Q: The target is the Escherichia coli chaperonin, with this sequence: MDYDHLVSQIQQLGGLEGFIAKRAMLEKMKDEILGLPEEEKRDLAALHDTARERQKQKFLEGFFIDVASIPGVGPARKAALRSFGIETAADVTRRSVKQVRGFGDHLTQAVIDWKASCERRNPSQA

The starting binder is: SRKAERLLKRVRKAFRRLMSIDAEKDPEAYVKAYEEFAEAVEELMELVEEKVEGGDSDDRDFLLEIVEALLEMLDEGEAKFIEIMNS

Folding the sequences together gives this model.
């Protein structure tokens, strides 16, 4: 195998963009971990988080995958998601989508990105 | 926590293999090692994401340690891949 084939194969597995995307997600996770409350602050934050999580869940239940525009996810792949109980943005997690046959890293990320776009429309989070 | 420790060991092992391979001499082994590394990283990231979404602060310092280790390995792996692309 020469270098052109090596680079092409790695690019198909995500390549340089894969490193960049993973780094970005890790930096976001790092920020989220640093924001986790200490025990005393957690009691107050937990009361707020419960209400916020309920509102967020209800909001996301209004975004149906069946009518979504998700790159690479046509009617057949939407039906596959539905067969695994993934029908709305509220049902989407990386783990739940990756378990669906035909959903590798690329398509799973597309569904996650769509969920994120739905989350950005939540007025309670703005 | 024991699952996170096992996954981190798997990632570190895959990383050591990836970084040990001379891509000029054995490009197929490098591609396979890259695939194994990427899969291991993704699985560990999913576990960390689950724990963060659950708000579990009991392992906060360990979760930070995992994220920093992953960032370091990704930086080193990316640098090697860029060197390969430019050779």
């Amino acid at each position: 195998m020469d270098y052109d084939h090596l680079v092409s194969q790695i690019q198909q597995l995500g390549g340089l963009e894969g490193f960049i995307a993973k780094r970005a997600m890790l930096e976001k996770m790092k920020d989220e971990i640093l924001g986790l409350p200490e025990e005393e602050k957690r009691d107050l934050a937990a009361l707020h988080d419960t209400a916020r999580e309920r509102q967020k869940q209800k909001f996301l239940e209004g975004f149906f995958i069946d009518v979504a525009s998700i790159p690479g996810v046509g009617p057949a792949r939407k039906a596959a998601l539905r067969s695994f109980g993934i029908e709305t943005a509220a049902d989407v997690t990386r783990r739940s989508v990756k378990q669906v046959r035909g959903f590798g890293d690329h398509l799973t990320q597309a569904v996650i990105d769509w969920k994120a776009s739905c989350e950005r429309r939540n007025p309670s989070q703005a | 926590s024991r699952k996170a420790e096992r996954l981190l060991k798997r990632v570190r092992k895959a990383f050591r293999r990836l970084m040990s391979i001379d891509a000029e001499k054995d490009p197929e082994a490098y591609v396979k090692a890259y695939e194994e590394f990427a899969e291991a990283v993704e699985e560990l990231m999913e576990l960390v994401e689950e724990k963060v979404e659950g708000g579990d602060s009991d392992d906060r310092d360990f979760l930070l340690e995992i994220v920093e280790a992953l960032l370091e390995m990704l930086d080193e792996g990316e640098a090697k891949f860029i060197e390969i692309m430019n050779s």

A: All structures and binding outcomes here are computed predictions, with no measurements behind them.

Q: Binder E42 grazes target K22, while L74 rests against target F19 and K22. Does E42Y+L74F make the binder stickier?

A: No, it is predicted to be less sticky, so the starting design remains the incumbent. No reliable bound arrangement emerges. The larger rings may crowd the area around target K22, but neither change can be singled out.

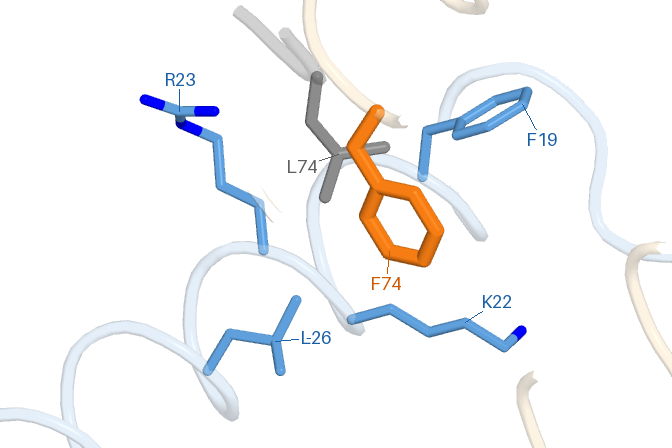
L74F is shown with the old side chain gray, the new one orange, and target F19, K22, R23 and L26 blue. Throughout, dashed lines are the polar contacts of just the one model drawn; a bond that most other predictions lack is treated as absent in the text.

Q: Binder G54 has no lasting contact with the target. If the incumbent acquires G54N, which way does binding move?

A: Probably nowhere; predicted binding stays flat and the incumbent stands. Asparagine makes no stable contact either.

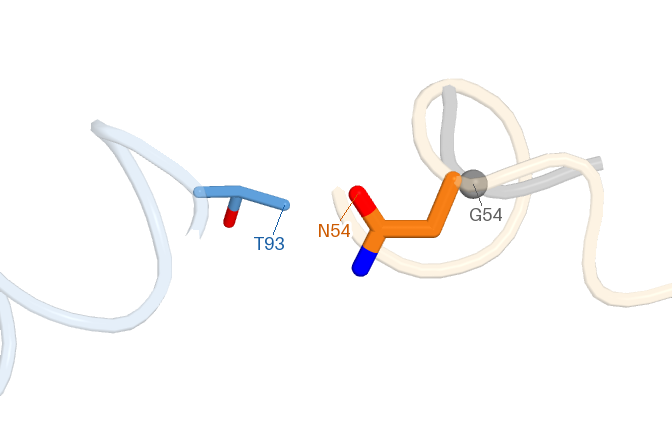
G54N is shown with target T93, the old binder overlaid on the new pose.

Q: Binder L70 touches target L26, and L71 spans target R23, L26 and E27. Could L70Y+L71I boost affinity?

A: No, the pair is expected to reduce binding and is dropped. Both new residues touch only target L26, and binder Y34 loses its hydrogen bond to the target's G15 backbone. The new shapes may shift how the helices sit.

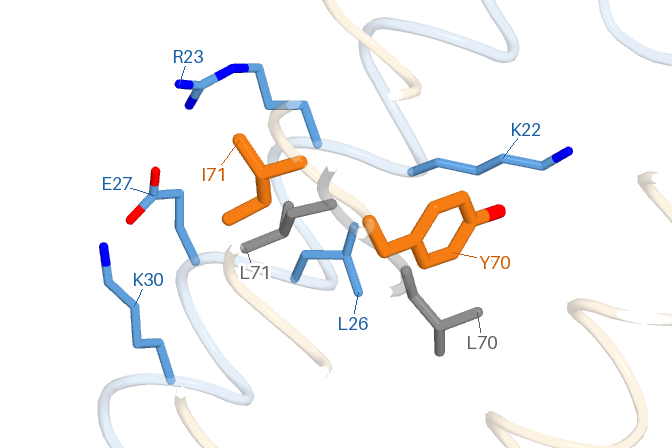
L70Y+L71I is shown with target K22, R23, L26, E27 and K30.

Q: Binder S87 just brushes target Y3. Does the S87L variant bind more tightly than the incumbent?

A: No, modelled binding is essentially unchanged, so serine stays. Leucine settles against target Y3, but binder M85 leaves target V7, perhaps cancelling the gain.

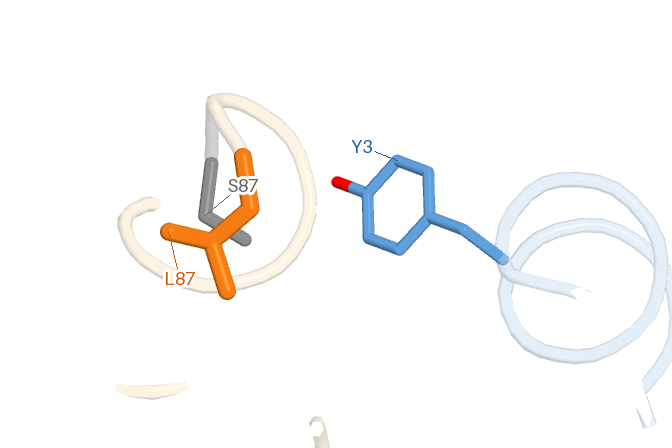
S87L is shown with target Y3.

Q: Binder M45, in helix 2, lies against target K22, M25, L26 and M29. Does M45P make the binder stickier?

A: No, the prediction is less sticky, and methionine stays. Proline reaches only target M25 and M29. Lacking a backbone amide hydrogen, it probably also disturbs the helix.

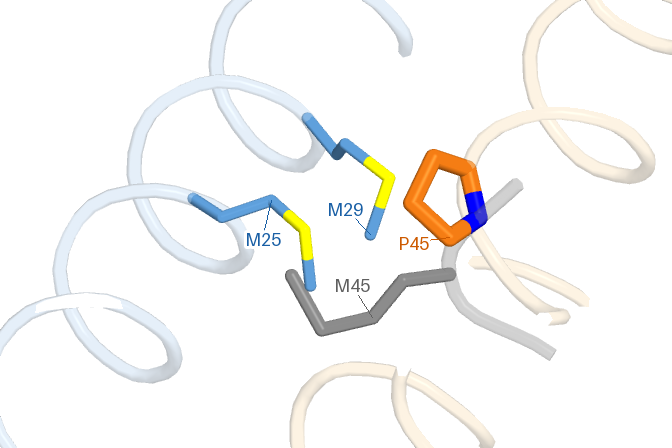
M45P is shown with target M25 and M29, the old binder overlaid on the new pose.

Q: Binder E78, in helix 3, touches target L16 and F19 and forms a salt bridge with target R23. Where does E78S take binding?

A: Upward, by prediction, and this variant becomes the incumbent. Serine keeps only the F19 contact, while binder E42 gains a salt bridge to target K22. The contacts don't clearly explain the gain, though removing a charge beside hydrophobic residues may help.

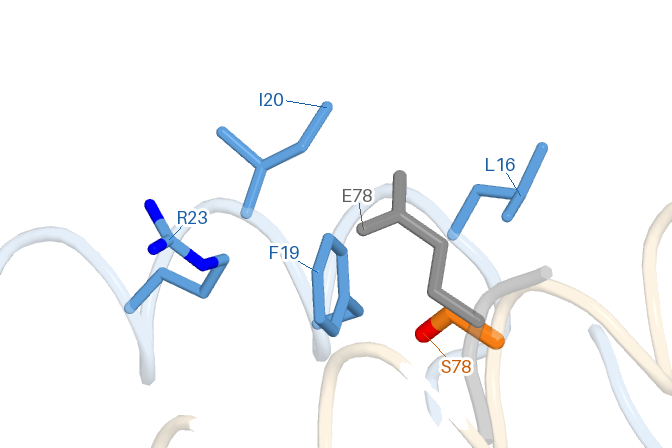
E78S is shown with target L16, F19, I20 and R23.

Q: Binder V67 sits against target L26 and K30, and D75 forms a salt bridge with target R23. Could V67F+D75N boost binding?

A: No, predicted binding falls sharply, and the incumbent holds. Phenylalanine additionally reaches target M29 and I33, while asparagine replaces the salt bridge with a hydrogen bond. Crowding, the lost charge pair or both may outweigh the added contacts.

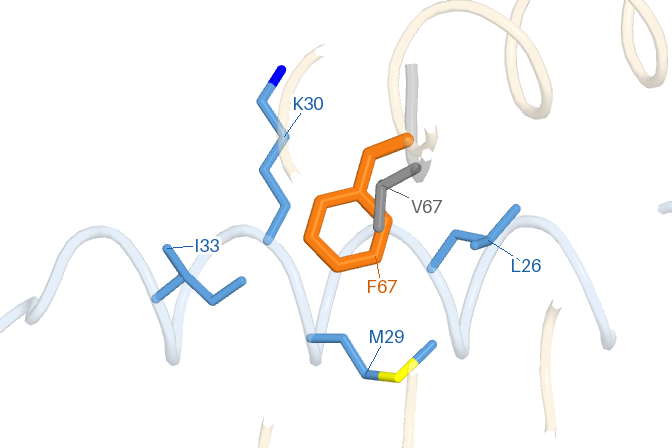
V67F is shown with target L26, M29, K30 and I33.

Q: Binder loop residue E24 touches target Y3, and V67 still meets target L26 and K30. Does the E24F+V67E variant bind more tightly?

A: No, computed binding is far weaker, so neither change stays. F24 still touches target Y3, and E67 lies among target L26, M29, K30 and I33. Burying a charge in this largely nonpolar patch is a plausible cause, though its effect isn't isolated.

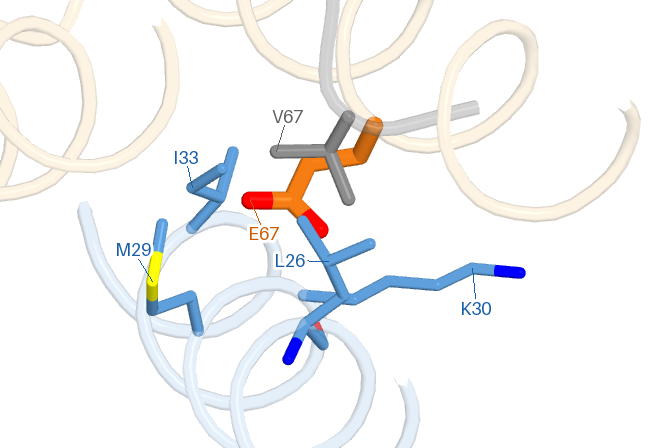
V67E is shown with target L26, M29, K30 and I33.

Q: Binder G55 makes no stable contact, while F81 meets target I10, Q11, G15 and L16. Does G55A+F81Y make the binder stickier?

A: No, it is modelled as about equally sticky and isn't adopted. A55 stays unengaged, and Y81 trades target Q11 for F19. The site seems to tolerate either ring.

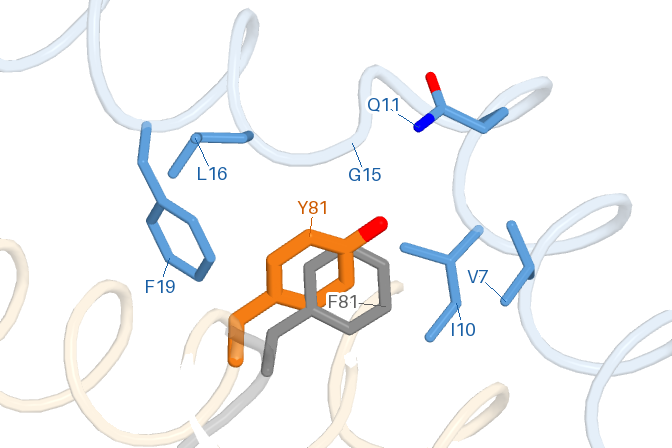
F81Y is shown with target V7, I10, Q11, G15, L16 and F19.

Q: Binder A23, in a loop, skims target Y3 and L6, and G77, in helix 3, has no lasting contact. Which way does binding move with A23E+G77A?

A: Upward in the predictions, making this the incumbent, with E78S retained. E23 rests against target Y3 and L6, and A77 takes over from binder S78 against target F19. Glutamate's longer reach may help, as may alanine's methyl group and preference for helices; the credit can't be divided.

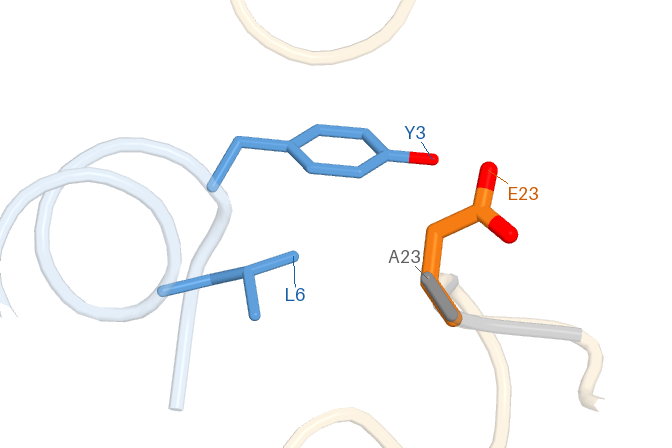
A23E is shown with target Y3 and L6.

Q: Binder E28 touches target M1, and E68 forms a salt bridge with target K30. Could E28V+E68Q boost affinity?

A: No, binding is expected to stay level, and the incumbent remains. Both new residues only graze those partners, suggesting that neither interaction is essential.

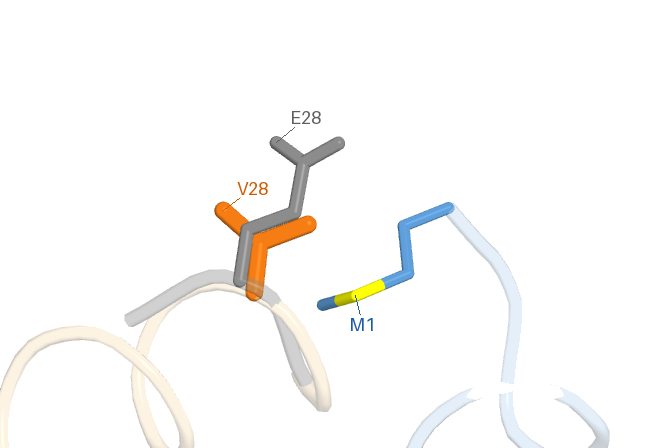
E28V is shown with target M1.

Q: Binder G55 brushes target L36, and S78 brushes target L16 and F19. Binder F81 covers target V7, I10, Q11, G15 and L16, and M85 meets target V7. Does G55A+S78M+F81Y+M85E tighten binding?

A: No, predicted binding is essentially unchanged, and none is kept. M78 rests on target L16 and F19, but Y81 retains only target I10 and L16, while A55 and E85 hardly reach the target. Gains and losses may cancel.

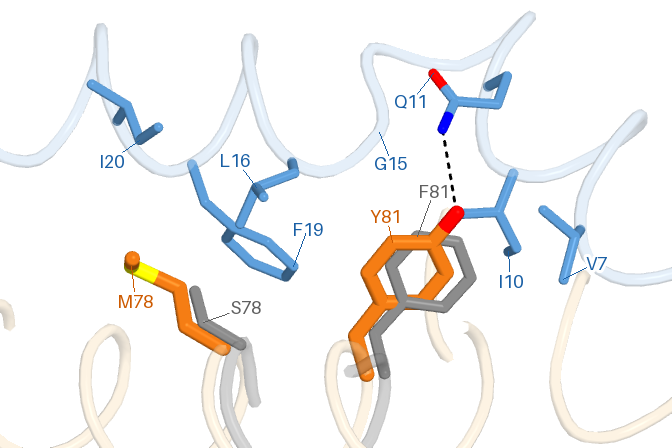
S78M+F81Y is shown with target V7, I10, Q11, G15, L16, F19 and I20.

Q: Binder F37 leans on target F19. Does F37Y make the binder stickier?

A: No, it is predicted to be about equally sticky, so phenylalanine stays. Tyrosine holds no stable contact, but binder S78 now meets target F19, possibly compensating.

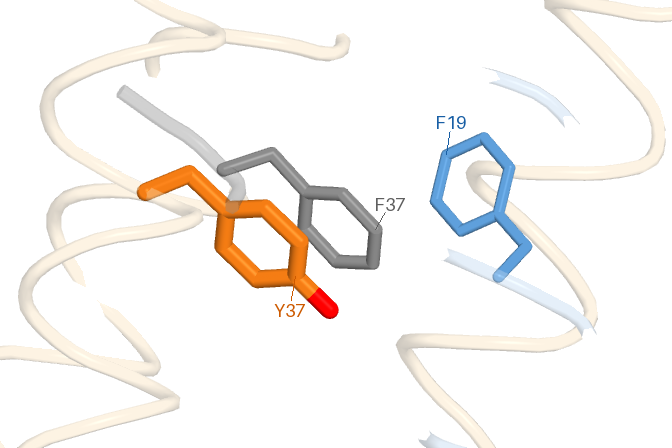
F37Y is shown with target F19.

Q: Binder Y34 touches target I10, L13 and F19 and hydrogen-bonds to the target's G15 backbone. Binder E49 meets target M29, V67 meets target L26 and K30, and S78 skims target L16 and F19. Where does Y34Q+E49V+V67F+S78A take binding?

A: Steeply downward, by prediction, so the incumbent stands. There is no reliable arrangement from which to read contacts. Losing the ring at 34 or crowding at 67 could contribute, but neither is isolated.

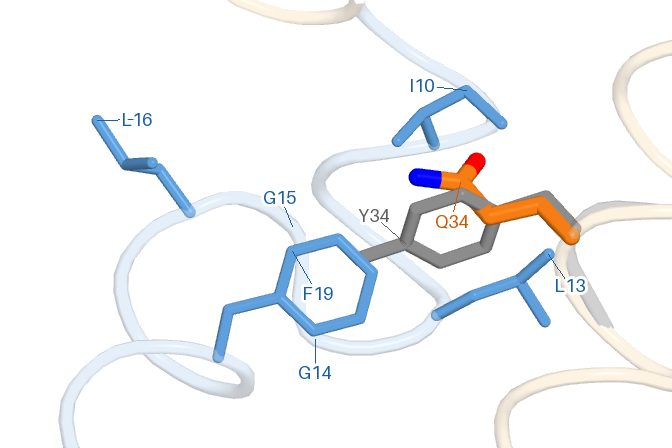
Y34Q is shown with target I10, L13, G15 and F19, the variant overlaid on the earlier pose.

Q: Binder Y34 and F81 have the contacts already described, A38 grazes target K22, and V52 touches target E32 and I33. Could Y34F+A38V+V52I+F81W boost binding?

A: Yes, it is predicted to boost binding and becomes the incumbent. F34 loses the hydrogen bond but lies against target I10, L13, G15 and F19. I52 meets target M29 and I33, W81 covers target L6, V7, I10 and L16, and V38 makes only glancing contact. A better hydrophobic fit is plausible, though no single change can be credited.

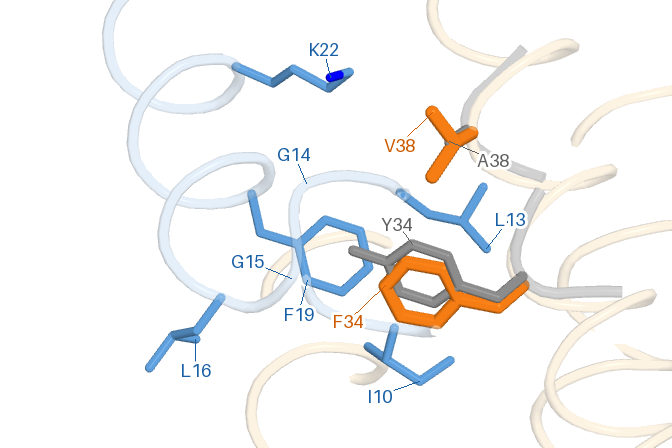
Y34F+A38V is shown with target I10, L13, G15, F19 and K22.

Q: Binder A77 touches target F19, and I82 touches target L16. Does the A77D+I82K variant bind more tightly than the incumbent?

A: No, modelled binding is far weaker, and the pair is dropped. Both contacts persist, but they now put charged side chains against hydrophobic ones, probably at a cost in lost hydration.

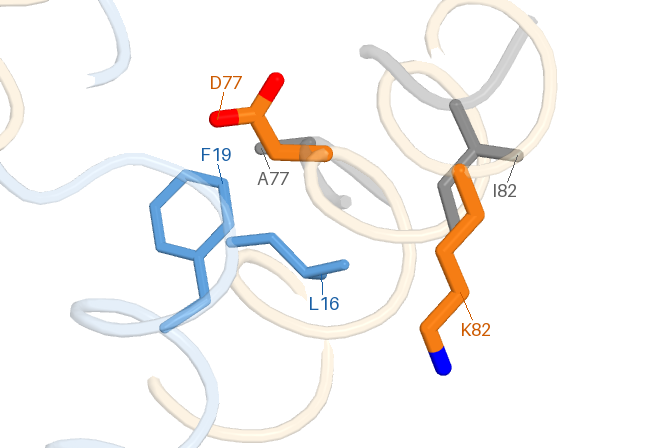
A77D+I82K is shown with target L16 and F19.

Q: Which design comes out best overall?

A: The one carrying A23E+Y34F+A38V+V52I+G77A+E78S+F81W, predicted to bind far better than the start: SRKAERLLKRVRKAFRRLMSIDEEKDPEAYVKAFEEFVEAVEELMELVEEKIEGGDSDDRDFLLEIVEALLEMLDEASAKWIEIMNS

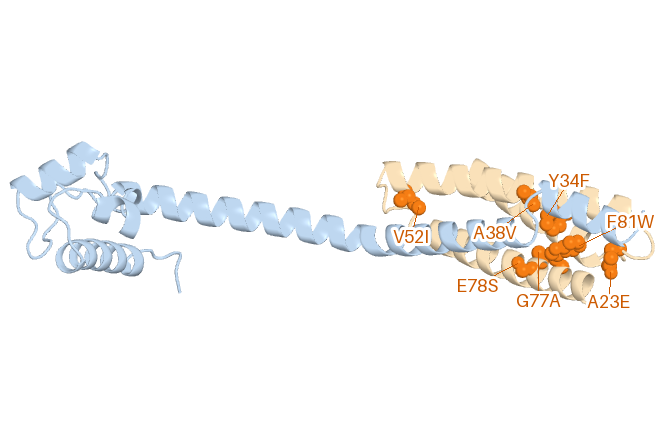
The final complex shows the target in pale blue and the binder in pale orange, with side chains that differ from the start as orange spheres.

Q: What does this target want from a binder?

A: The predictions favor a largely hydrophobic face on binder helices 2 and 3. Aromatic rings at binder 34 and 81 cover the patch around target I10, L16 and F19, alongside small, uncharged residues at 77 and 78 and nonpolar I82. Binder M45, I52, V67, L70, L71 and L74 follow the target helix from F19 to I33, while loop residue E23 reaches target L6.

Binder E42, E68 and D75 pair with target K22, K30 and R23 respectively, though the E68 bridge appears dispensable.

The predictions disfavor proline at binder 45 and prefer serine to glutamate at 78. With less certainty, because those changes come in combinations, they also disfavor charges at 67, 77 and 82 and bulky rings at 67, 70 and 74.